User: The target is a DUF294 domain-containing protein from Pseudomonas.

Target sequence: MLARKNGEKATLDLKVQGLTPFVDGARLLALANGIGAINTLERLRQLVSKQVIEPLDGAAYEEAYHFIQQTRMQQHQRQTRENQPYSNRVDPDSLNHLDRRILRESLRQAQRLQSSLALRYQL

Starting minibinder: DRFMRRLIVAVLKFLSLQQKAEGADEEGEERRAEARRAFDRLLDAVENGDSDAEELLEELMRLLRRV

A model of the two together, with the target as the first chain:
């Protein structure tokens, strides 16, 4: 589901599949819980502090968000060095084995957060 | 209360549709970008207490129904 290629090579959209669930999800929760912070990580931390998010889940979300952002920045740096158009898509096979595994788990955390919202608001 | 529930429903539908591969062509990407702009405007308005938040919610809901 996370890969959207025509069957030749699976790629992952780090922004759409990785970052936006955290950014938009934390924004919705912050709004619903009276949190005025605008930074995504600060929103997550304050949501944990207010017991809206369990501490272990919040830690996992923060780590996932950070890793995805780091991976995206590394992708952009490579694209700049190679004079390539910027893209948020990454080929998981271009990552070493450990990073590929961490990236996939990080994307799973993004989906966990999004799914938890549906359960929280009974949708 | 009623507004907030409608807001949450619209936001969750928006997030779900942004994850789908539907309309991977230029027209689909344009529709997703339009919905993203409407979502951002709506959340900005709600955060700032702007009086047009209800109108912006209806706009987002219209865009999401077209998908």
């Amino acid at each position: 589901m996370l890969a959207r290629k025509n069957g030749e090579k699976a790629t992952l959209d780090l922004k759409v599949q990785g970052l936006t669930p955290f950014v938009d999800g934390a924004r919705l929760l912050a709004l619903a819980n009276g949190i005025g912070a605008i930074n995504t990580l600060e929103r997550l931390r304050q949501l944990v502090s207010k017991q809206v998010i369990e501490p272990l889940d919040g830690a996992a979300y923060e780590e996932a968000y950070h890793f995805i952002q780091q991976t995206r920045m590394q992708q952009h740096q490579r694209q700049t060095r190679e004079n390539q158009p910027y893209s948020n898509r990454v080929d998981p096979d271009s990552l070493n084995h450990l990073d590929r595994r961490i990236l996939r788990e990080s994307l799973r955390q993004a989906q966990r957060l999004q799914s938890s919202l549906a359960l929280r608001y009974q949708l | 209360d009623r507004f907030m529930r409608r807001l949450i429903v619209a936001v969750l539908k928006f997030l779900s549709l942004q994850q789908k591969a539907e309309g991977a062509d230029e027209e689909g990407e344009e529709r997703r970008a339009e919905a993203r702009r409407a979502f951002d405007r709506l959340l900005d308005a709600v955060e700032n207490g702007d009086s047009d938040a209800e109108e912006l919610l209806e706009e987002l809901m219209r865009l999401l129904r077209r998908v």

Every structure and effect discussed here comes from computer prediction, not measurement.

The binder's Leu43, in helix 2, rests against the target's Arg27. Is L43I predicted to strengthen binding?

Model: No, predicted binding gets far weaker, so the starting design remains the reference. Ile43 still meets Arg27, so the contacts don't explain the loss. Isoleucine branches close to the backbone, which may suit this helical position poorly.

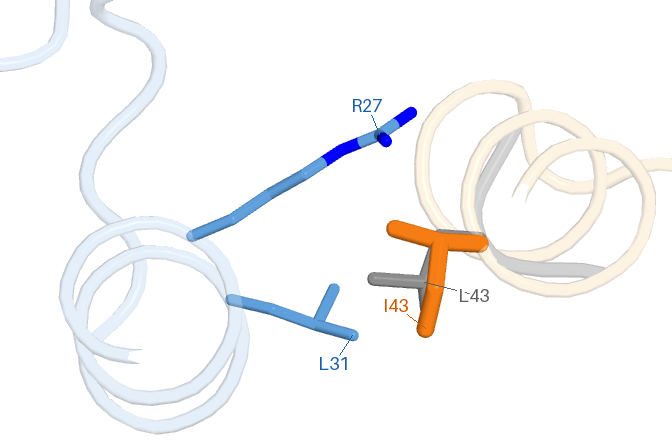
L43I near the target's Arg27 and Leu31, with the old side chain gray, the new one orange and target residues blue. Dashes in these pictures mark polar contacts in a single prediction; the text counts only contacts that most of the models share.

User: The binder's Arg36, also in helix 2, forms a salt bridge with the target's Asp24. What does R36K do to predicted affinity?

Model: It reduces it sharply, and the model cannot place this variant with confidence. Lysine keeps the charge, so the site probably needs arginine's reach or its broad, hydrogen-bonding tip.

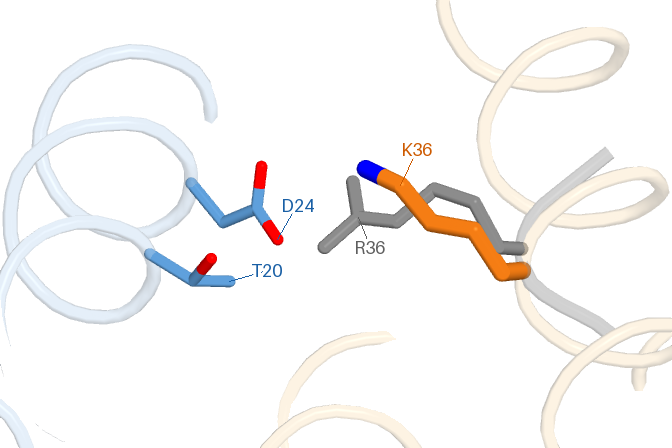
R36K with the target's Thr20 and Asp24.

User: In helix 1, the binder's Ile8 touches the target's Tyr121. Say whether I8V hurts or helps predicted binding.

Model: It helps, and this variant becomes the reference. Val8 meets the target's Leu28 and Leu123 as well as Tyr121. The binder's Met4, Leu7 and Leu12 gain contacts with target Ala32, Leu28 and Ala118, respectively, although a few others are lost. The smaller side chain may let the helix settle better into this hydrophobic surface.

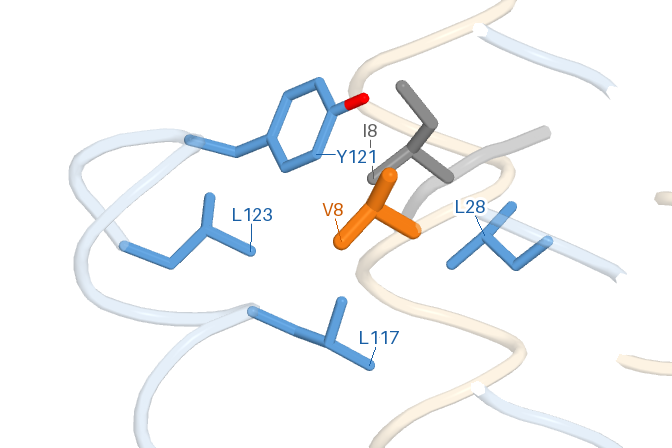
I8V among the target's Leu28, Leu117, Tyr121 and Leu123.

User: Further along helix 1, the binder's Gln19 hydrogen-bonds to the target's Gln111 and Gln114. Does the Q19A variant bind more tightly than the reference in the model?

Model: No, modelled binding is weaker. Ala19 only grazes the target's Val16 and Gln17. Its side chain cannot form hydrogen bonds, which probably matters in this particular design.

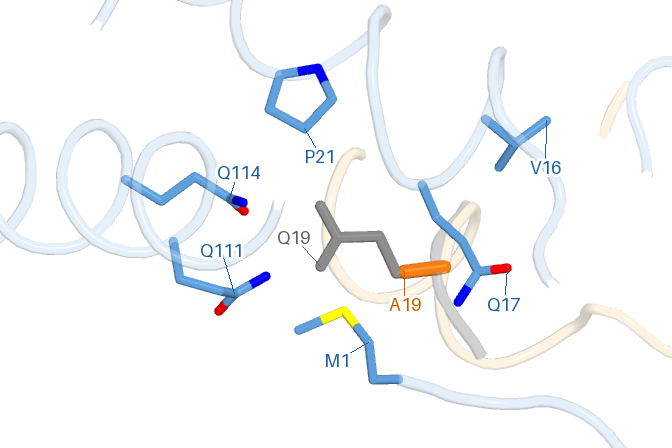
Q19A with the target's Val16, Gln17, Gln111 and Gln114.

User: The binder's Val11, in helix 1, lies against the target's Leu28. Would you expect V11W to loosen the hold?

Model: Yes, the predicted hold loosens. Trp11 spreads over the target's Pro21, Asp24, Gly25, Leu28, Gln114 and Leu117, but the binder's Val8, Leu12 and Leu15 lose contact with target Leu28, Leu117 and Asp24, respectively. The bulky ring seems to gain its contacts by displacing its neighbors.

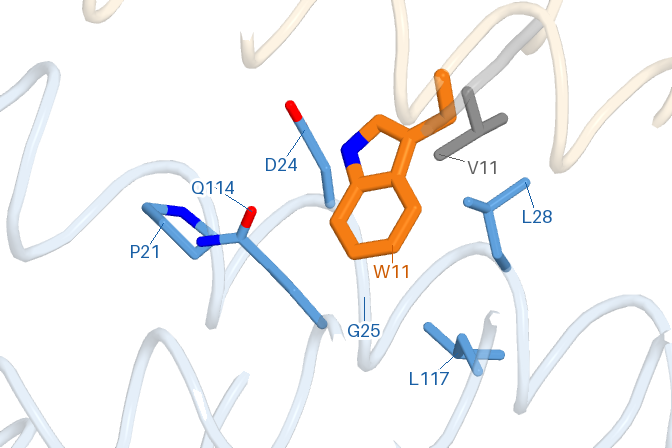
V11W amid the target's Pro21, Asp24, Gly25, Leu28, Gln114 and Leu117.

User: The binder's Phe39, in helix 2, leans on the target's Asp24. Does F39L strengthen computed binding?

Model: Yes, computed binding strengthens, and F39L joins I8V in the reference. Leu39 hardly reaches Asp24, while the binder's Gln19 gains contact and a backbone hydrogen bond with target Gln17. Salt bridges from binder Asp40 to target Arg27 and from binder Glu47 to target Arg43 disappear. Removing a ring from beside a carboxylate may help, but the contacts give no clear explanation.

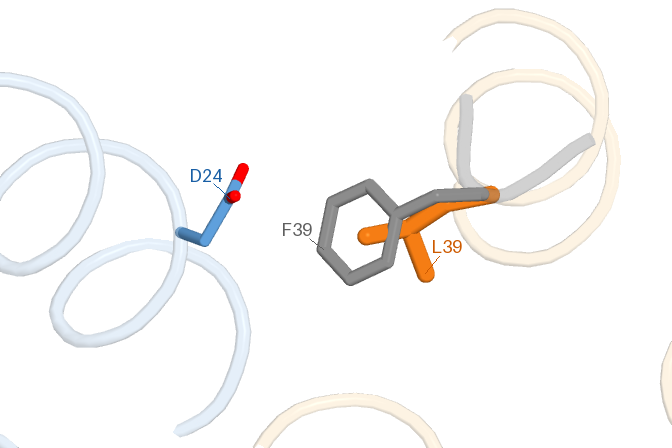
F39L beside the target's Asp24.

User: The binder's Leu7 touches target Leu28, and its Leu12 touches target Gln114, Leu117 and Ala118. Its Gln19 meets target Val16, Gln17 and Gln114, and its Asp44 pairs with target Arg27. What does L7A+L12Y+Q19L+D44E do to predicted affinity?

Model: It reduces it greatly. Ala7 and Glu44 scarcely reach the old partners, Leu19 loses the hydrogen bonds, and Tyr12 trades the target's Leu117 for Leu123. Both packing and polar contacts suffer, and no single edit can be blamed.

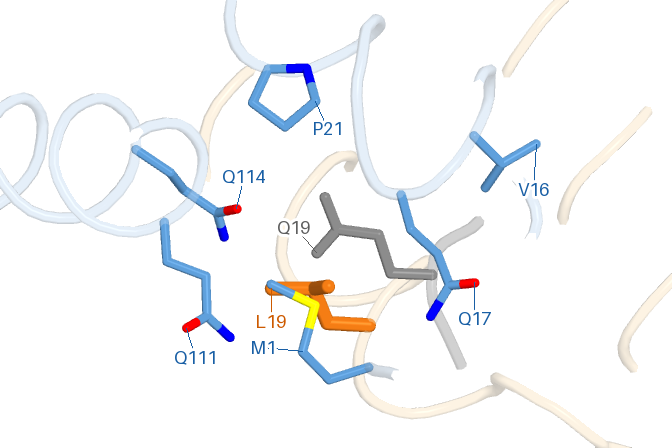
Q19L with the target's Met1, Gln111 and Gln114.

User: In binder helix 2, Arg36 pairs with target Asp24, which Leu39 skims. The binder's Leu43 and Glu47 both meet target Arg27 and Leu31. Say whether R36F+L39I+L43Y+E47D hurts or helps in the model.

Model: It hurts modelled binding badly. Phe36 and Ile39 make no lasting target contact. Tyr43 keeps the old partners and hydrogen-bonds to Asp24, while Asp47 retains only the Arg27 salt bridge. Losing Arg36 is a plausible cause, given R36K, though the edits aren't separated here.

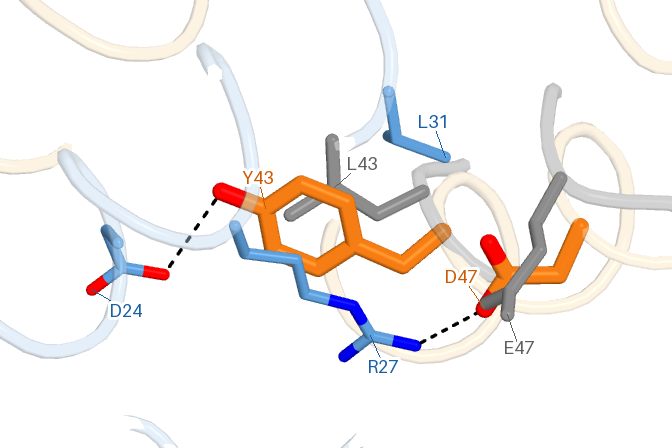
L43Y+E47D with the target's Asp24, Arg27 and Leu31.

User: The binder's Met4 and Leu7 touch target Ala32 and Leu28, respectively, while its Arg36 holds target Asp24 and its Leu43 covers target Arg27 and Leu31. Is the M4R+L7I+R36E+L43M variant predicted to bind more tightly than the reference?

Model: No, predicted binding is far weaker. Arg4 and Ile7 make only faint contact, although Met43 adds the target's Leu28. Glu36 leaves Asp24 and pairs with the target's Lys15. Putting a negative charge near Asp24 is probably costly, but the other edits may contribute.

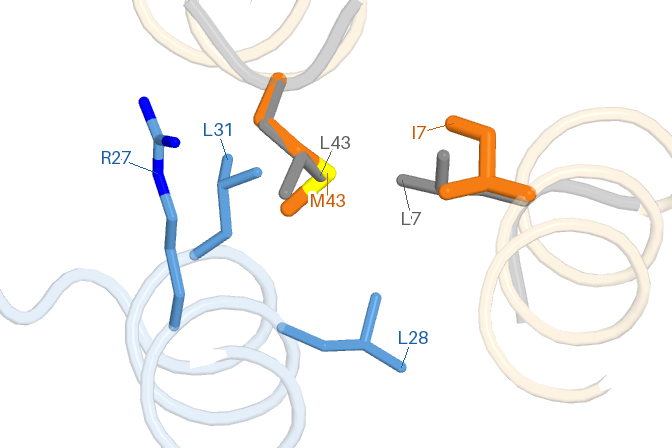
L43M+L7I with the target's Arg27, Leu28 and Leu31.

User: The binder's Val46, late in helix 2, sits against the target's Leu31. Would you expect V46A to loosen the hold?

Model: No, the predicted hold is about the same, and the reference stays. Ala46 still touches Leu31, as the binder's Met4 now does, while its Glu47 leaves Leu31 and regains the salt bridge to target Arg43. A methyl group appears sufficient here.

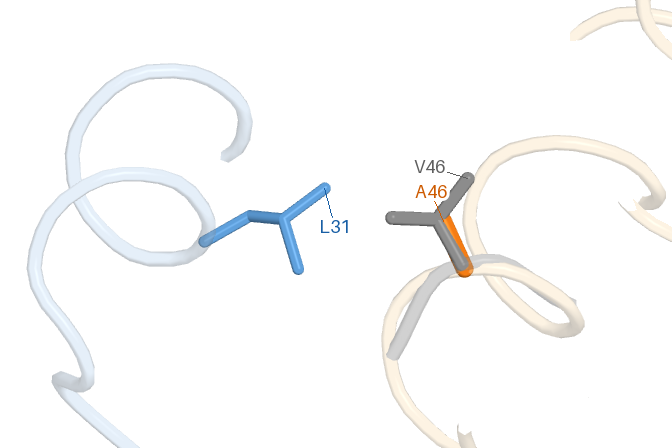
V46A next to the target's Leu31.

User: The binder's Val11 contacts the target's Leu28. Does V11T strengthen predicted binding?

Model: No, predicted binding stays about the same, so the edit isn't adopted. Thr11 keeps the Leu28 contact. Threonine has nearly valine's shape, which, together with V11W, suggests that size matters more here than strict hydrophobicity.

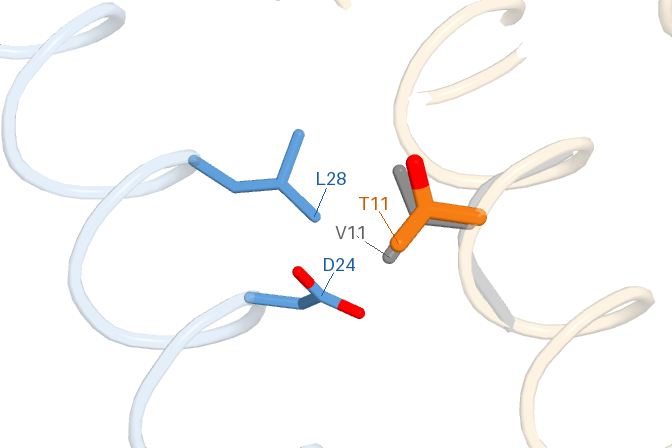
V11T near the target's Asp24 and Leu28.

User: The binder's Leu12, in helix 1, nestles against the target's Gln114, Leu117 and Ala118. What does L12E do to computed affinity?

Model: It reduces it steeply. Glu12 keeps only Ala118, and the binder's Arg5 and Gln19 lose backbone hydrogen bonds with target Tyr121 and Gln17, respectively. A charged carboxylate probably pays heavily for giving up water in this largely nonpolar patch.

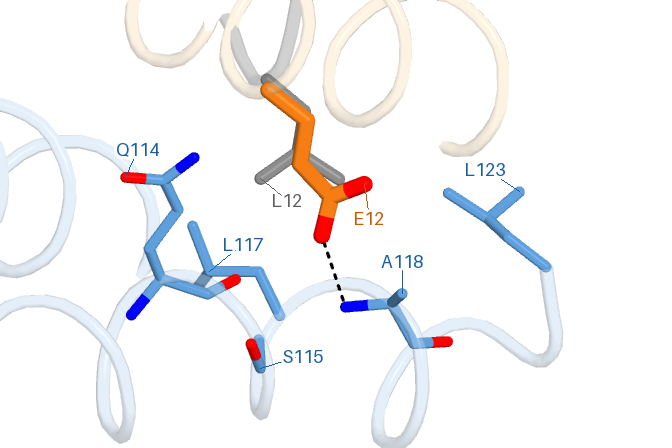
L12E among the target's Gln114, Leu117 and Ala118.

User: The binder's Val11 and Val46 touch target Leu28 and Leu31, respectively. Its loop residue Glu22 brushes target Arg4, and its Leu60, in helix 3, has no stable target contact. Say whether V11T+E22T+V46A+L60F hurts or helps predicted binding.

Model: It helps, and all four edits enter the reference. Thr11 and Ala46 keep the old partners, while Thr22 and Phe60 have no persistent ones. The binder's Gln19 gains a hydrogen bond to the target's Val16 backbone, and its Glu47 bridges to target Arg43. V11T and V46A were each neutral alone, so the gain may come from the other two edits or from the combination.

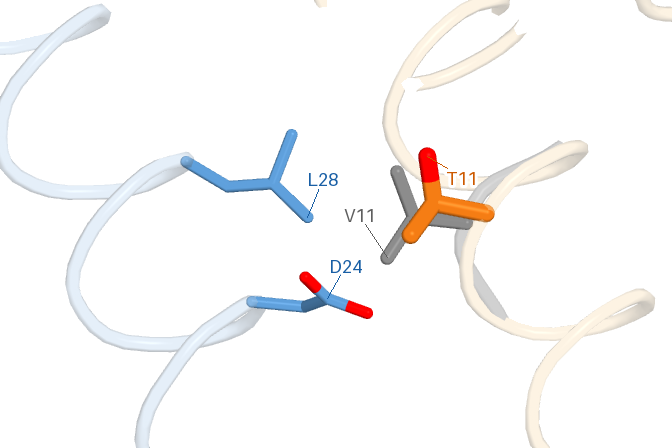
V11T, one edit in this variant, with the target's Asp24 and Leu28.

User: The binder's Thr11 now rests on the target's Leu28. Does the T11V variant bind more tightly than the reference in the model?

Model: No, modelled binding is essentially unchanged, and Thr11 stays. Val11 makes the same Leu28 contact, so threonine's hydroxyl is unlikely to account for the preceding gain.

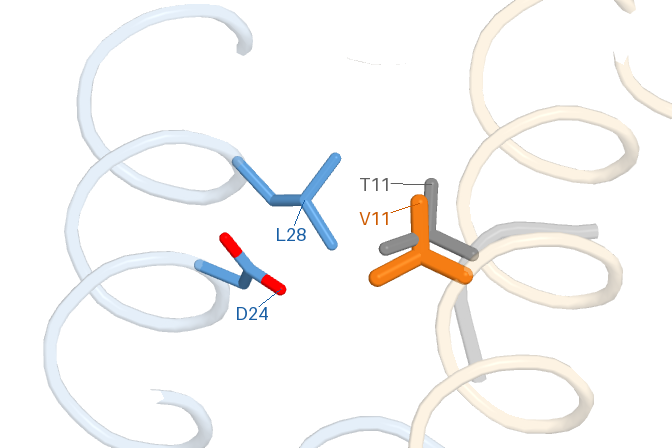
T11V beside the target's Asp24 and Leu28.

User: The binder's Val9 touches target Leu123, and its Gln19 hydrogen-bonds with target Val16, Gln17 and Gln114. Its Thr22 has no regular partner, and its Leu39 skims target Asp24. Would you expect V9A+Q19S+T22S+L39F to loosen the hold?

Model: No, the predicted hold hardly changes, and the reference stands. Ala9 keeps Leu123, Ser19 loses the hydrogen bonds, Ser22 reaches the target's Ala3, and Phe39 leans on Asp24 again. Gains and losses may cancel, or these positions may matter less in this background.

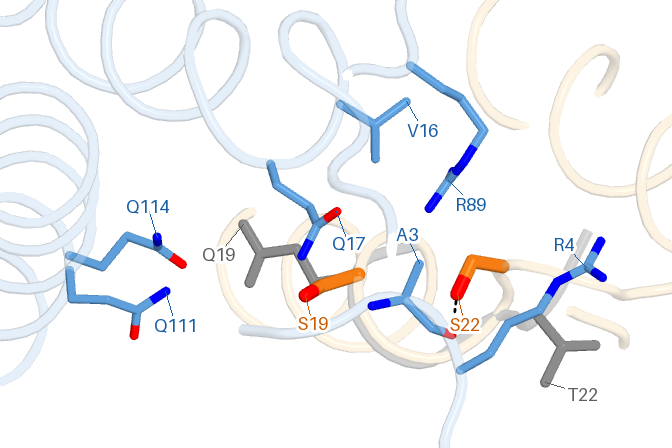
Q19S+T22S with the target's Ala3, Val16, Gln17 and Gln114.

User: The binder's Leu43 lies along the target's Arg27. Does L43F strengthen computed binding?

Model: No, computed binding stays about the same, so Leu43 remains. Phe43 meets Arg27 and adds the target's Leu28. There seems to be room for a ring, which suggests that isoleucine's problem was its branching near the backbone.

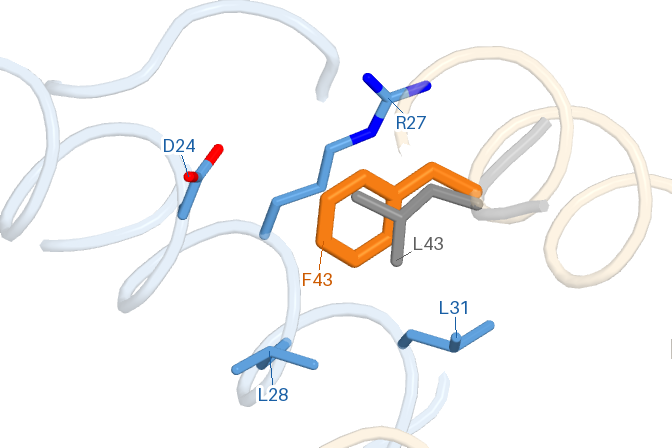
L43F with the target's Asp24, Arg27, Leu28 and Leu31.

User: In the current reference, the binder's Gln19 hydrogen-bonds with the target's Val16, Gln17 and Gln114. What does Q19A do to predicted affinity here?

Model: It leaves it roughly unchanged, and Gln19 stays. Ala19 only brushes the target's Met1, Val16 and Gln17, while the binder's Met4 gains target Tyr121. The same edit hurt earlier, so the intervening changes may have made the interface less dependent on these hydrogen bonds.

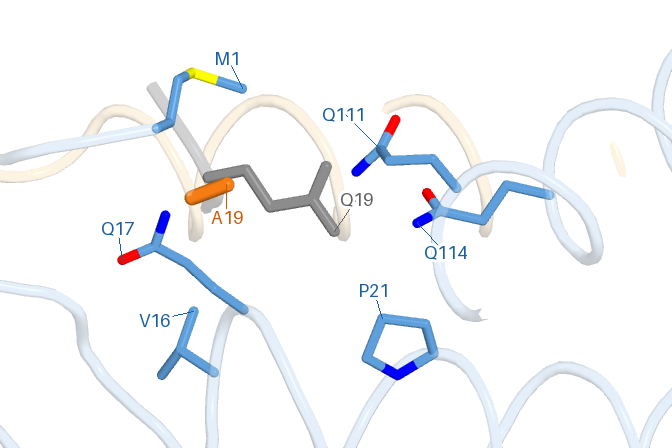
Q19A with the target's Met1, Val16, Gln17 and Gln114.

User: Which design is best overall?

Model: The one carrying I8V+V11T+E22T+F39L+V46A+L60F. It is predicted to bind far better than the start, with a confidently modelled interface.

Its sequence is: DRFMRRLVVATLKFLSLQQKATGADEEGEERRAEARRALDRLLDAAENGDSDAEELLEEFMRLLRRV

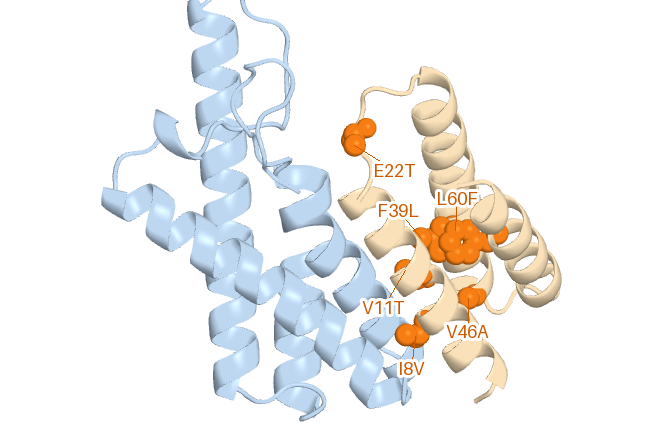
The whole final complex, with the target pale blue, the binder pale orange and side chains that differ from the start as orange spheres.

User: What does this target want from a binder?

Model: The predictions favor compact, mostly nonpolar side chains on binder helix 1, facing the target's Leu28, Leu117, Ala118 and Tyr121. That means valine at binder position 8, valine or threonine at 11 and leucine at 12, with Met4 and Leu7 extending the patch.

On binder helix 2, they favor Arg36 against the target's Asp24, and leucine or phenylalanine at 43 against its Arg27. Binder Asp44 and Glu47 supply salt bridges to that arginine, though neither was edited alone. Leucine at 39 helped when introduced, alanine suffices at 46, and the value of Gln19 depends on the rest of the design.

The predictions argue against tryptophan at binder position 11, a negative charge at 12, isoleucine at 43 and replacing Arg36, even with lysine.